A site that mixes aromatic rings with exposed charges poses a double problem. A binder must cover the nonpolar surface, and it must also offer partners to any polar groups it deprives of water. The target here, a DUF3850 domain-containing protein from Lactococcus, presented such a site. Its helices contributed K11, Y12, V115, D118, Y119 and F120, its strands D9, I25, F43, K48 and F129, and a loop P45, G46 and L47.

Target sequence: MKTHELKLDVKYFDEVKNGTKNFEIRKNDRDFKVGDILILKAFMPGLKTFVKWGEIINPLNDYRMSHNYMSCAEKEADTIKVKIVEIMSWDQLSEPDDEKSMFSFETVNSQIQQVLKDYFKADRLPKGFAILGIEVVK

The binder was a nanobody, numbered sequentially along its chain rather than by an antibody convention.

Starting sequence: QVQLVESGGGLVQSGDSLRLSCTASGRSIKYTNVGWYRQAPGKRRELVADINDDGSTYYADSVKGRFTISRDNTKDTVYLQMNSLKPEDTAVYYCNAYNTIISEEYWGKGTQVTVSS

In silico complex, binder last:
């Protein structure tokens, strides 16, 4: 069992935390295995910075507090710990559907197909990519 | 294979305009944050302008009001319209793309912009 540290665009954090986004598509340059742990680190791509959630006291409104993501060092970033529970590699998407696979659920499958069409301009994963089914570690 | 190709650089006079293009091949720019960076000799590479996958933009103070970043996802291309060019805009301009879905980053090889007085 290995632990992998990966960036995750902070805009996806809530969906991963609540389980509505339960997969990741990644280049498999790390030899991901079922049972491996992913530490997903909050990242803002536009500012190229890691972030953490913080409380901000607004000095113009006296003691009214607000909350926002704040730049931080990588080791201080907010994280989500997830476990890989299923893997679909690039050479398996043409296989007959396995009714027990999480990737056979219509909502998960349609989200995957949308990314393949829209980003990869393809009807299957490019060589070397994998889809990682994930569950939050409690 | 993913490539970013910049074009539109050249030699112009102060006050002129140029339009840079950055075109992706092998991937769409959908779900992709794209930015223009520049590096003048002896200086650090600096962010010039950035456009997120949702279309929101950011500009460095030194170019605000003069430069405009835009995207055309159907052509997988991001543009930097540079108006009222100044000699201090002289640099190699680099395109950067960051895909938000798979967290991959790509850089172009750069295009030279030279503004003479």
């Amino acid at each position: 069992m290995k632990t992998h540290e990966l960036k995750l665009d902070v805009k996806y954090f809530d969906e991963v935390k609540n389980g509505t986004k339960n997969f990741e598509i990644r280049k498999n340059d790390r030899d991901f295995k079922v049972g491996d742990i992913l530490i997903l680190k909050a990242f803002m791509p536009g500012l190229k910075t890691f972030v953490k959630w913080g409380e901000i006291i607004n000095p113009l409104n006296d003691y009214r507090m607000s909350h926002n993501y704040m730049s931080c060092a990588e080791k201080e970033a907010d994280t989500i710990k997830v476990k890989i529970v299923e893997i679909m590699s690039w050479d398996q998407l043409s296989e007959p559907d396995d009714e027990k696979s999480m990737f056979s659920f219509e909502t998960v499958n349609s989200q995957i197909q949308q990314v393949l069409k829209d980003y990869f301009k393809a009807d299957r994963l490019p060589k070397g990519f994998a889809i990682l089914g994930i569950e939050v570690v409690k | 294979q993913v490539q970013l190709v910049e074009s539109g650089g050249g030699l112009v006079q102060s006050g002129d305009s140029l339009r840079l293009s950055c075109t992706a091949s092998g991937r769409s720019i959908k779900y992709t944050n794209v930015g223009w960076y520049r590096q003048a000799p002896g200086k650090r590479r600096e962010l010039v302008a950035d456009i997120n996958d949702d279309g929101s933009t950011y500009y460095a103070d030194s170019v605000k009001g003069r430069f405009t970043i835009s995207r055309d996802n159907t052509k997988d291309t991001v543009y930097l319209q540079m108006n009222s060019l100044k000699p201090e805009d002289t640099a190699v301009y680099y395109c950067n793309a960051y895909n938000t879905i798979i967290s991959e980053e790509y850089w172009g090889k750069g295009t030279q912009v030279t503004v003479s007085s």

None of these nanobodies was made or assayed; all structures and binding effects were computed. In the starting model, CDR1 lay along the target helix bearing D118 and Y119, CDR2 reached target K11 and G46, and CDR3 stretched from target Y12 and F129 to K48. Each mutant was built on the baseline, the best design up to that point, and compared with it.

N96V was predicted to impair binding. In the baseline, this CDR3 asparagine formed a hydrogen bond with target K48. Valine is similar in size but cannot accept a hydrogen bond, so the lysine may have been deprived of a useful partner. The mutant could not be placed reliably on the target, which left that explanation tentative.

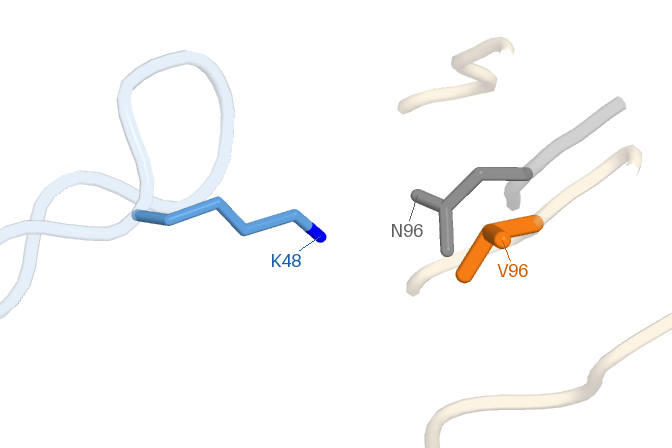
N96V beside target K48, with the old side chain in gray, the new one in orange and the target in blue. Throughout, dashed lines are the polar contacts of just the one model drawn; the description keeps to bonds found in a majority of the models.

N33T, in CDR1, left predicted binding essentially unchanged. The asparagine had rested against target P45, whereas threonine only grazed P45 and G46. Elsewhere, binder Y37 gained a hydrogen bond to the backbone of target G46, and binder I101 met target V115. These gains may have offset the looser contact, but with no net benefit N33 was retained.

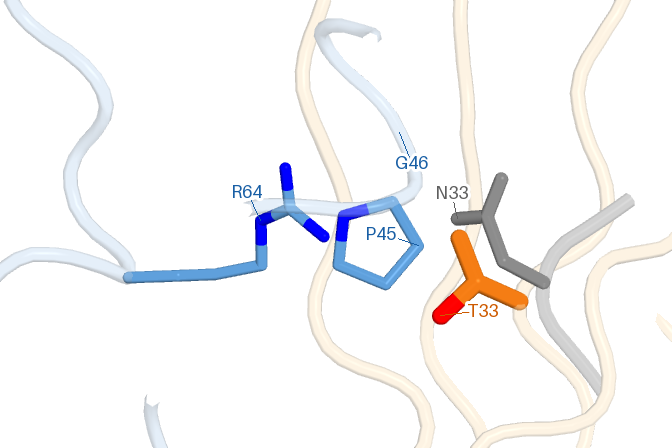
N33T with target P45, G46 and R64.

I102V ranked better and became the baseline. The CDR3 isoleucine had sat in a hydrophobic cluster formed by target I25, Y119, F120 and F129. Valine, one carbon smaller, gave up F129 but held the rest. Binder E104 now lay against F129 and binder I101 against target V115, although binder Y31 lost its contact with target Y119. The smaller side chain plausibly let the loop settle more comfortably while still covering the cluster.

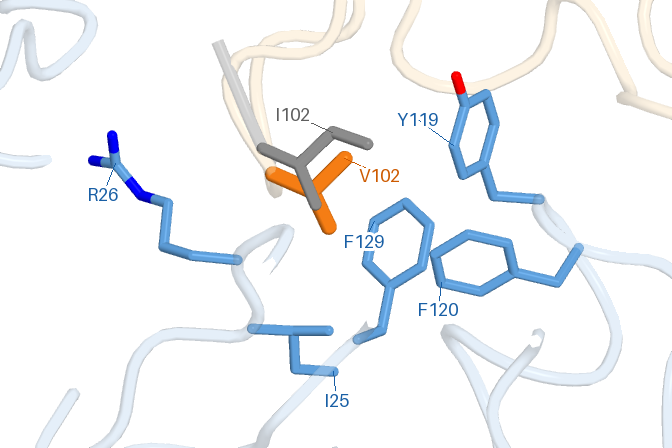
I102V among target I25, R26, Y119, F120 and F129.

With R27W+Y106F, predicted binding was much weaker. R27 in CDR1 had lain against target Y119 and F120, while Y106 in CDR3 only brushed Y119. An aromatic patch might seem to invite tryptophan, but its rigid rings cannot adapt as an arginine chain can. No dependable model of the complex emerged, and the loss could not be assigned to either mutation.

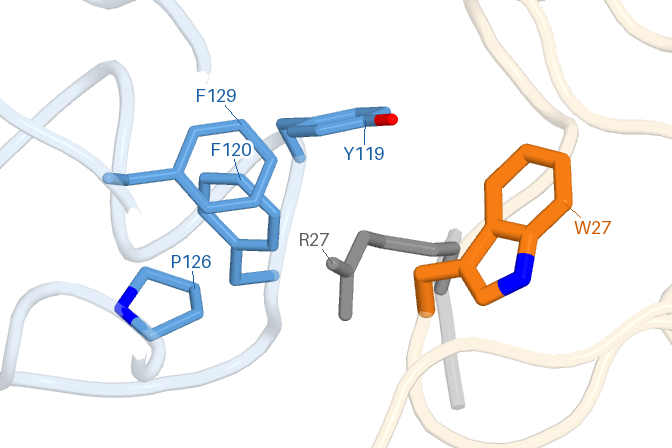
R27W near target Y119, F120, P126 and F129.

V102L+Y106M ranked worse. Leucine reached the same target residues as valine, namely I25, Y119 and F120. Methionine lost the tyrosine's faint contact with Y119, and binder E104 came away from target F129. Leucine is larger than valine and branches farther from the backbone, so it may have displaced its neighbors, though the change at position 106 could also have been responsible.

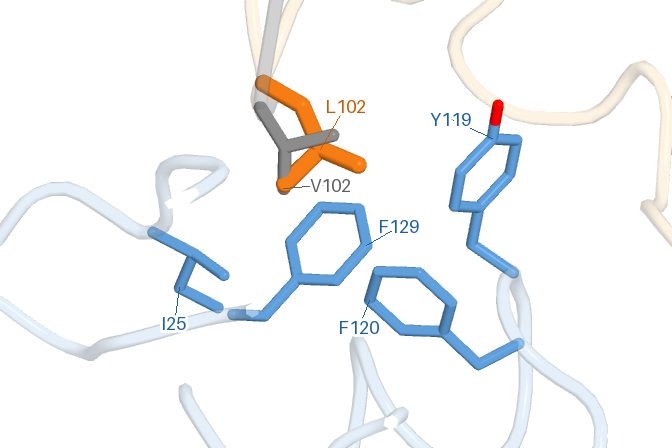
V102L with target I25, Y119, F120 and F129.

E104M was also predicted to impair binding. The CDR3 glutamate had made a hydrogen bond to target Y119 while lying against F129. Methionine kept F129 and added target K27, but lost the hydrogen bond. At this edge of the aromatic cluster, a polar partner for the tyrosine appeared to be worth more than extra nonpolar contact.

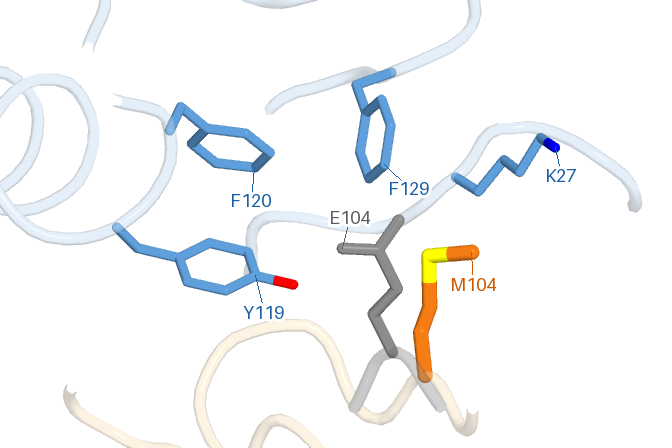
E104M beside target K27, Y119, F120 and F129.

D53P+E104Q ranked far worse. D53 in CDR2 had formed a salt bridge with target K11, and proline both removes the charge and restricts the backbone. Glutamine preserves the shape of E104 but is a weaker hydrogen bond acceptor for target Y119. Either change could have been costly, and the modelled complex was too uncertain to distinguish them.

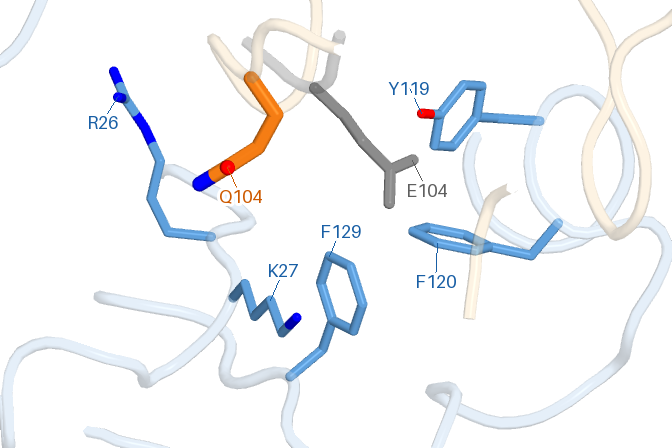
E104Q with target R26, K27, Y119, F120 and F129.

Predicted binding was stronger with S28G, which was carried forward. The CDR1 serine had touched target Y119 and hydrogen-bonded to the backbone of D118. Glycine kept only the existing bond between its own backbone and that of Y119. Around it, binder Y31 moved from target D118 to V115, binder T32 met Y119, and binder Y37 bonded to the backbone of target G46. Glycine permits backbone angles that other residues resist, so CDR1 may have gained a better overall fit at the price of local contacts.

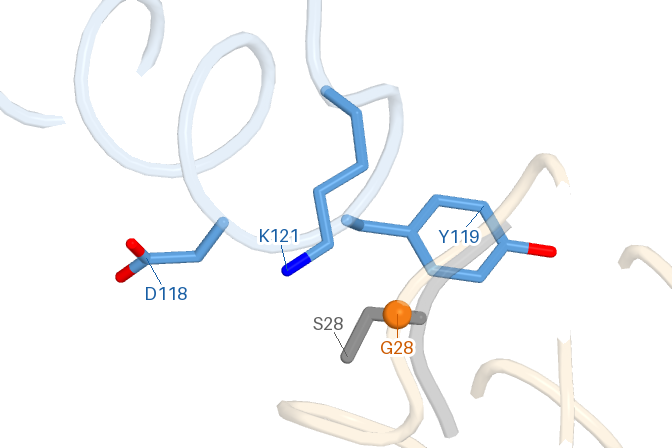
S28G next to target D118, Y119 and K121.

R27V+Y59V was predicted to impair binding. Valine at position 27 still touched target Y119 but no longer reached F120. Position 59 in CDR2 made no lasting contact as either residue. Binder E104 also lost its hold on Y119, and binder Y58 parted from target L47. The shorter reach at 27 offered one explanation, although an indirect effect of Y59V could not be excluded.

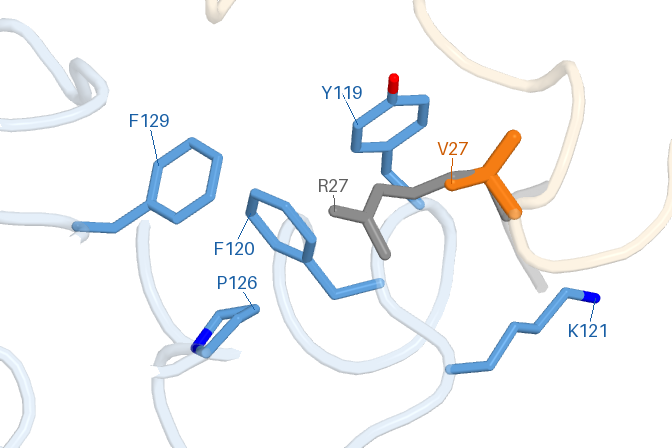
R27V near target Y119, F120, K121, P126 and F129.

For N96E+V102L, predicted binding was far weaker. Glutamate replaced the hydrogen bond to target K48 with a salt bridge, and leucine kept valine's hydrophobic partners while adding a backbone hydrogen bond to target R26. However, binder Y37 lost its bond to target G46, binder L47 left target L47, and binder E104 no longer lay against target Y119. Attractive local contacts thus coincided with a looser fit elsewhere, and this mutant alone could not show which mutation was at fault.

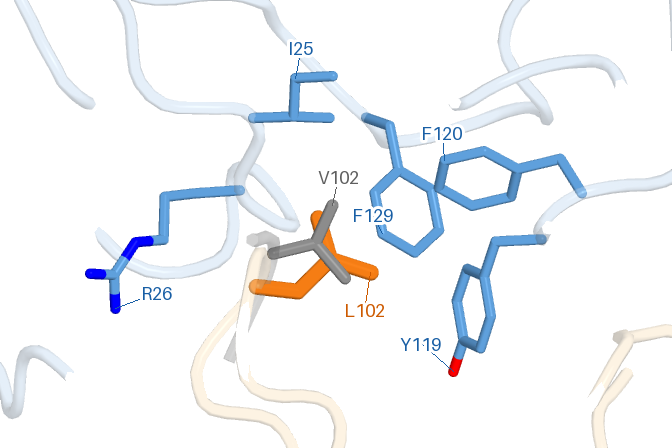
V102L among target I25, R26, Y119, F120 and F129.

I101V ranked about level with the baseline and was not kept. The CDR3 isoleucine had rested on target Y12 and V115, whereas valine only skimmed these and nearby E24 and I25. Binder S103 also lost a hydrogen bond to target R26. Since these losses carried no clear cost, position 101 seemed to tolerate some variation in aliphatic size.

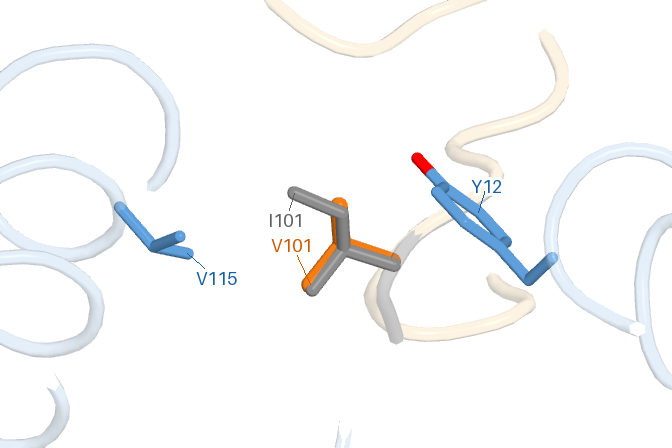
I101V with target Y12 and V115.

The CDR2 mutant D50E+N52S ranked worse. Position 50 made only glancing contact with the target loop around G46, whether as aspartate or as glutamate. The shorter serine at 52, however, lost the asparagine's hydrogen bond to target K11. Binder Y31 gained contact with target D118, but binder N33, Y58 and Y98 parted from target P45, L47 and F43, respectively. Both the abandoned lysine and a disturbance from the longer glutamate were plausible causes.

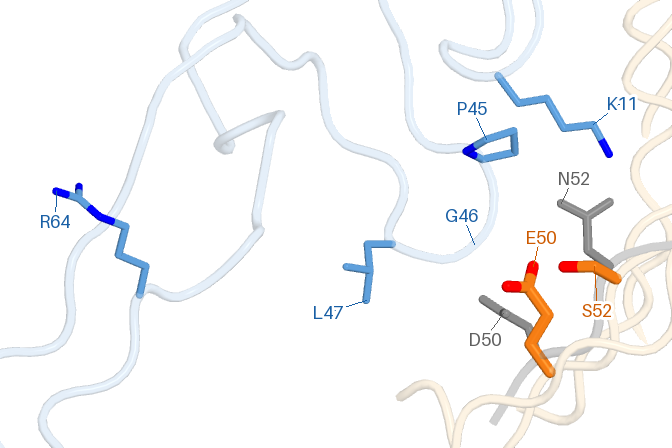
D50E+N52S with target K11, P45, G46, L47 and R64.

T57F+E105L was predicted to impair binding severely. Position 57 in CDR2 stayed clear of the target, but leucine at 105 in CDR3 abolished a salt bridge to target K48 and scarcely reached the lysine. Binder Y37 picked up a hydrogen bond to K48, while binder N52 lost its bond to target K11. The missing salt bridge was the most direct explanation, though E105L was not examined alone.

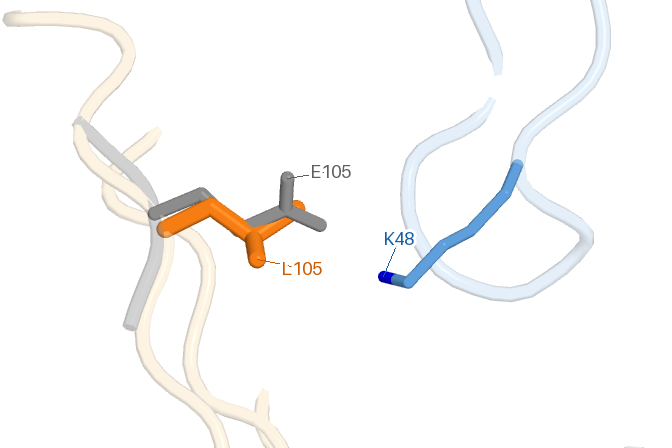
E105L beside target K48.

I51T made no appreciable difference to predicted binding, and the baseline stood. Neither side chain at this CDR2 position engaged the target consistently, which fitted the neutral result. Binder T32 and E104 both eased away from target Y119 without evident penalty.

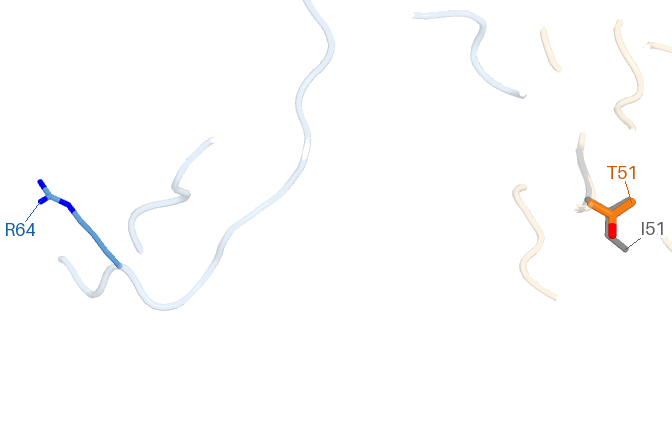
I51T with target R64.

N52D+I101L was predicted to improve binding and became the new baseline. Aspartate turned the hydrogen bond with target K11 into a salt bridge, although it also brought a negative charge close to target D9. Leucine kept target Y12 and exchanged V115 for K21. Binder Y37 gained hydrogen bonds to target K48 and the backbone of P45, while binder T100 shifted from target K11 and Y12 toward L8. Attraction to K11 may have outweighed repulsion from D9, but the gain belonged to the two mutations together.

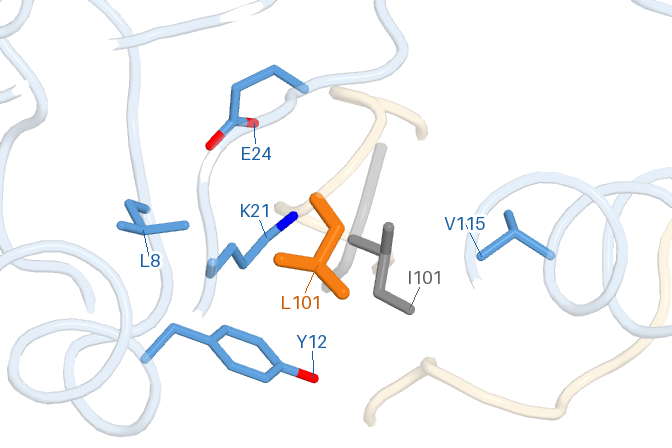
I101L among target L8, Y12, K21, E24 and V115.

G28Y+Y58V ranked much worse. Tyrosine at 28 kept the backbone hydrogen bond to target Y119 and spread over D118, Y119 and K121, while valine at 58 lost a marginal contact with target R64. Binder Y31 swung back from target V115 to D118, and binder T32 left Y119, reversing the rearrangement seen with S28G. This suggested that bulk at 28 pushed CDR1 into a less favorable position despite the added contact, though Y58V may have contributed.

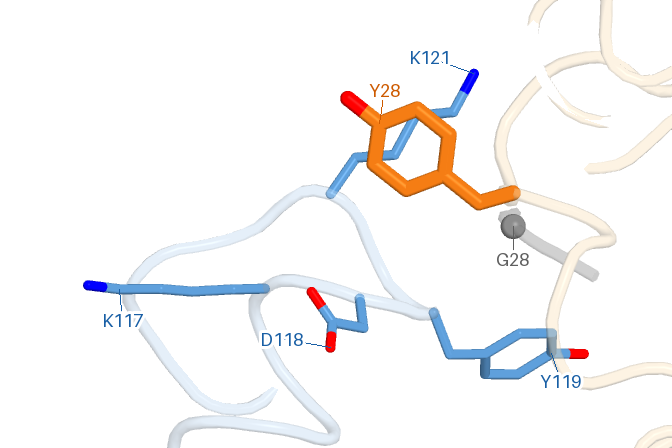
G28Y against target K117, D118, Y119 and K121.

N96E on its own gave far weaker predicted binding. The salt bridge to target K48 formed again, and binder T100 regained a hydrogen bond to target Y12. Yet binder Y37 lost its bond to the backbone of target P45, binder L47 left target G46, and binder D52 lay less closely against target K11. Because binder E105 already paired with K48, another carboxylate may have been crowded, repelled or costly to strip of water. This mutation might therefore have accounted for the earlier N96E+V102L result as well.

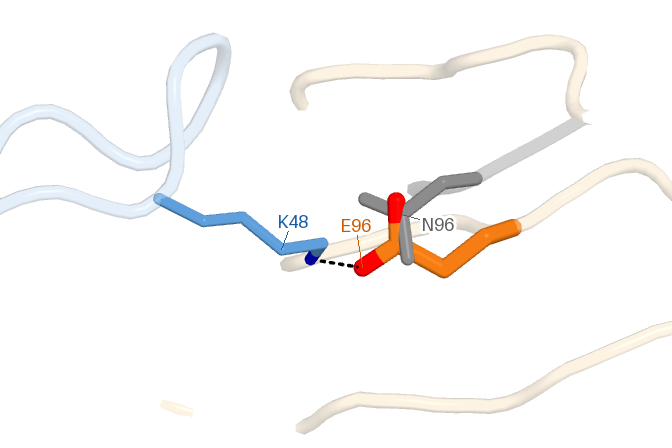
N96E beside target K48.

Y31F+T32S, in CDR1, ranked better and was adopted. Phenylalanine kept the tyrosine's contact with target V115 and extended it to Q114, while serine touched target Y119 more lightly than threonine had. Binder T100 returned from target L8 to K11 and Y12, although binder K30 lost its salt bridge with target D118 and binder Y37 its bond to P45. The hydroxyl of Y31 had no longer been bonded to D118 in the baseline, so a plain ring may have suited the helix better. The individual contributions remained unresolved.

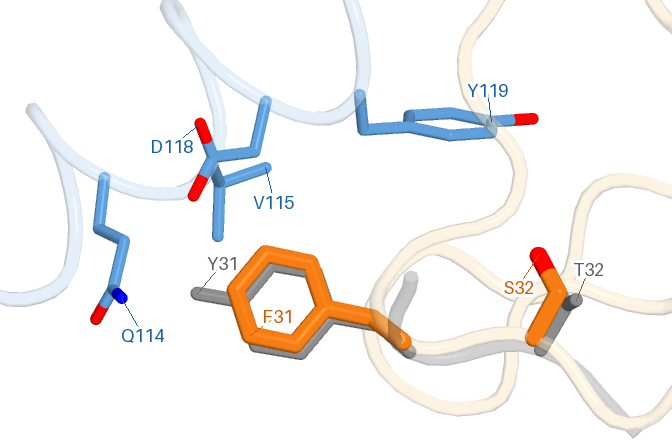
Y31F+T32S with target Q114, V115, D118 and Y119.

This mutant was the best design overall, carrying S28G+Y31F+T32S+N52D+I101L+I102V. It ranked far better than the starting nanobody, and its interface was predicted with confidence.

Final sequence: QVQLVESGGGLVQSGDSLRLSCTASGRGIKFSNVGWYRQAPGKRRELVADIDDDGSTYYADSVKGRFTISRDNTKDTVYLQMNSLKPEDTAVYYCNAYNTLVSEEYWGKGTQVTVSS

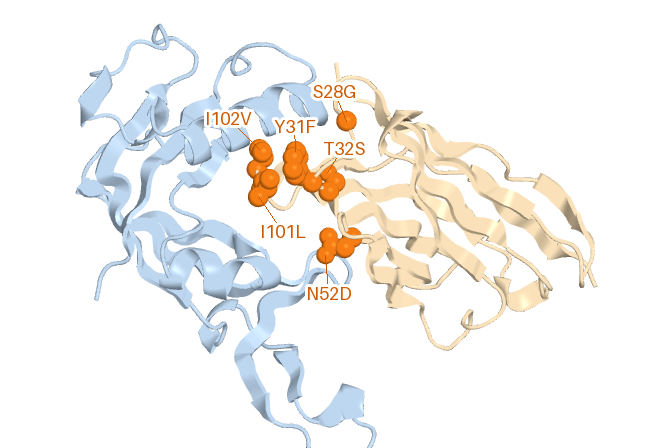
The final complex, with the target in pale blue, the binder in pale orange and the side chains that differ from the start as orange spheres.

Taken together, the predictions favored a compact hydrophobic side chain, valine, at binder position 102 in the cluster of target I25, Y119, F120 and F129. Beside it they favored glutamate at 104 as a hydrogen bond partner for Y119, and an aliphatic residue at 101 against target Y12. Along the target helix, glycine suited binder position 28, with support from paired mutations for the long arginine at 27 and for phenylalanine at 31 together with serine at 32.

The target's lysines called for specific polar partners. K48 was best served by neutral N96 alongside acidic E105 and the hydroxyl of Y37, and K11 by aspartate at binder position 52, introduced together with L101. The predictions argued most clearly against valine or glutamate at 96 and methionine at 104. Less directly, they discouraged bulk at 28, leucine at 102 and removal of the acids at 53 and 105. An added salt bridge or a larger contact surface was no advantage in itself when the surrounding interface fitted less well.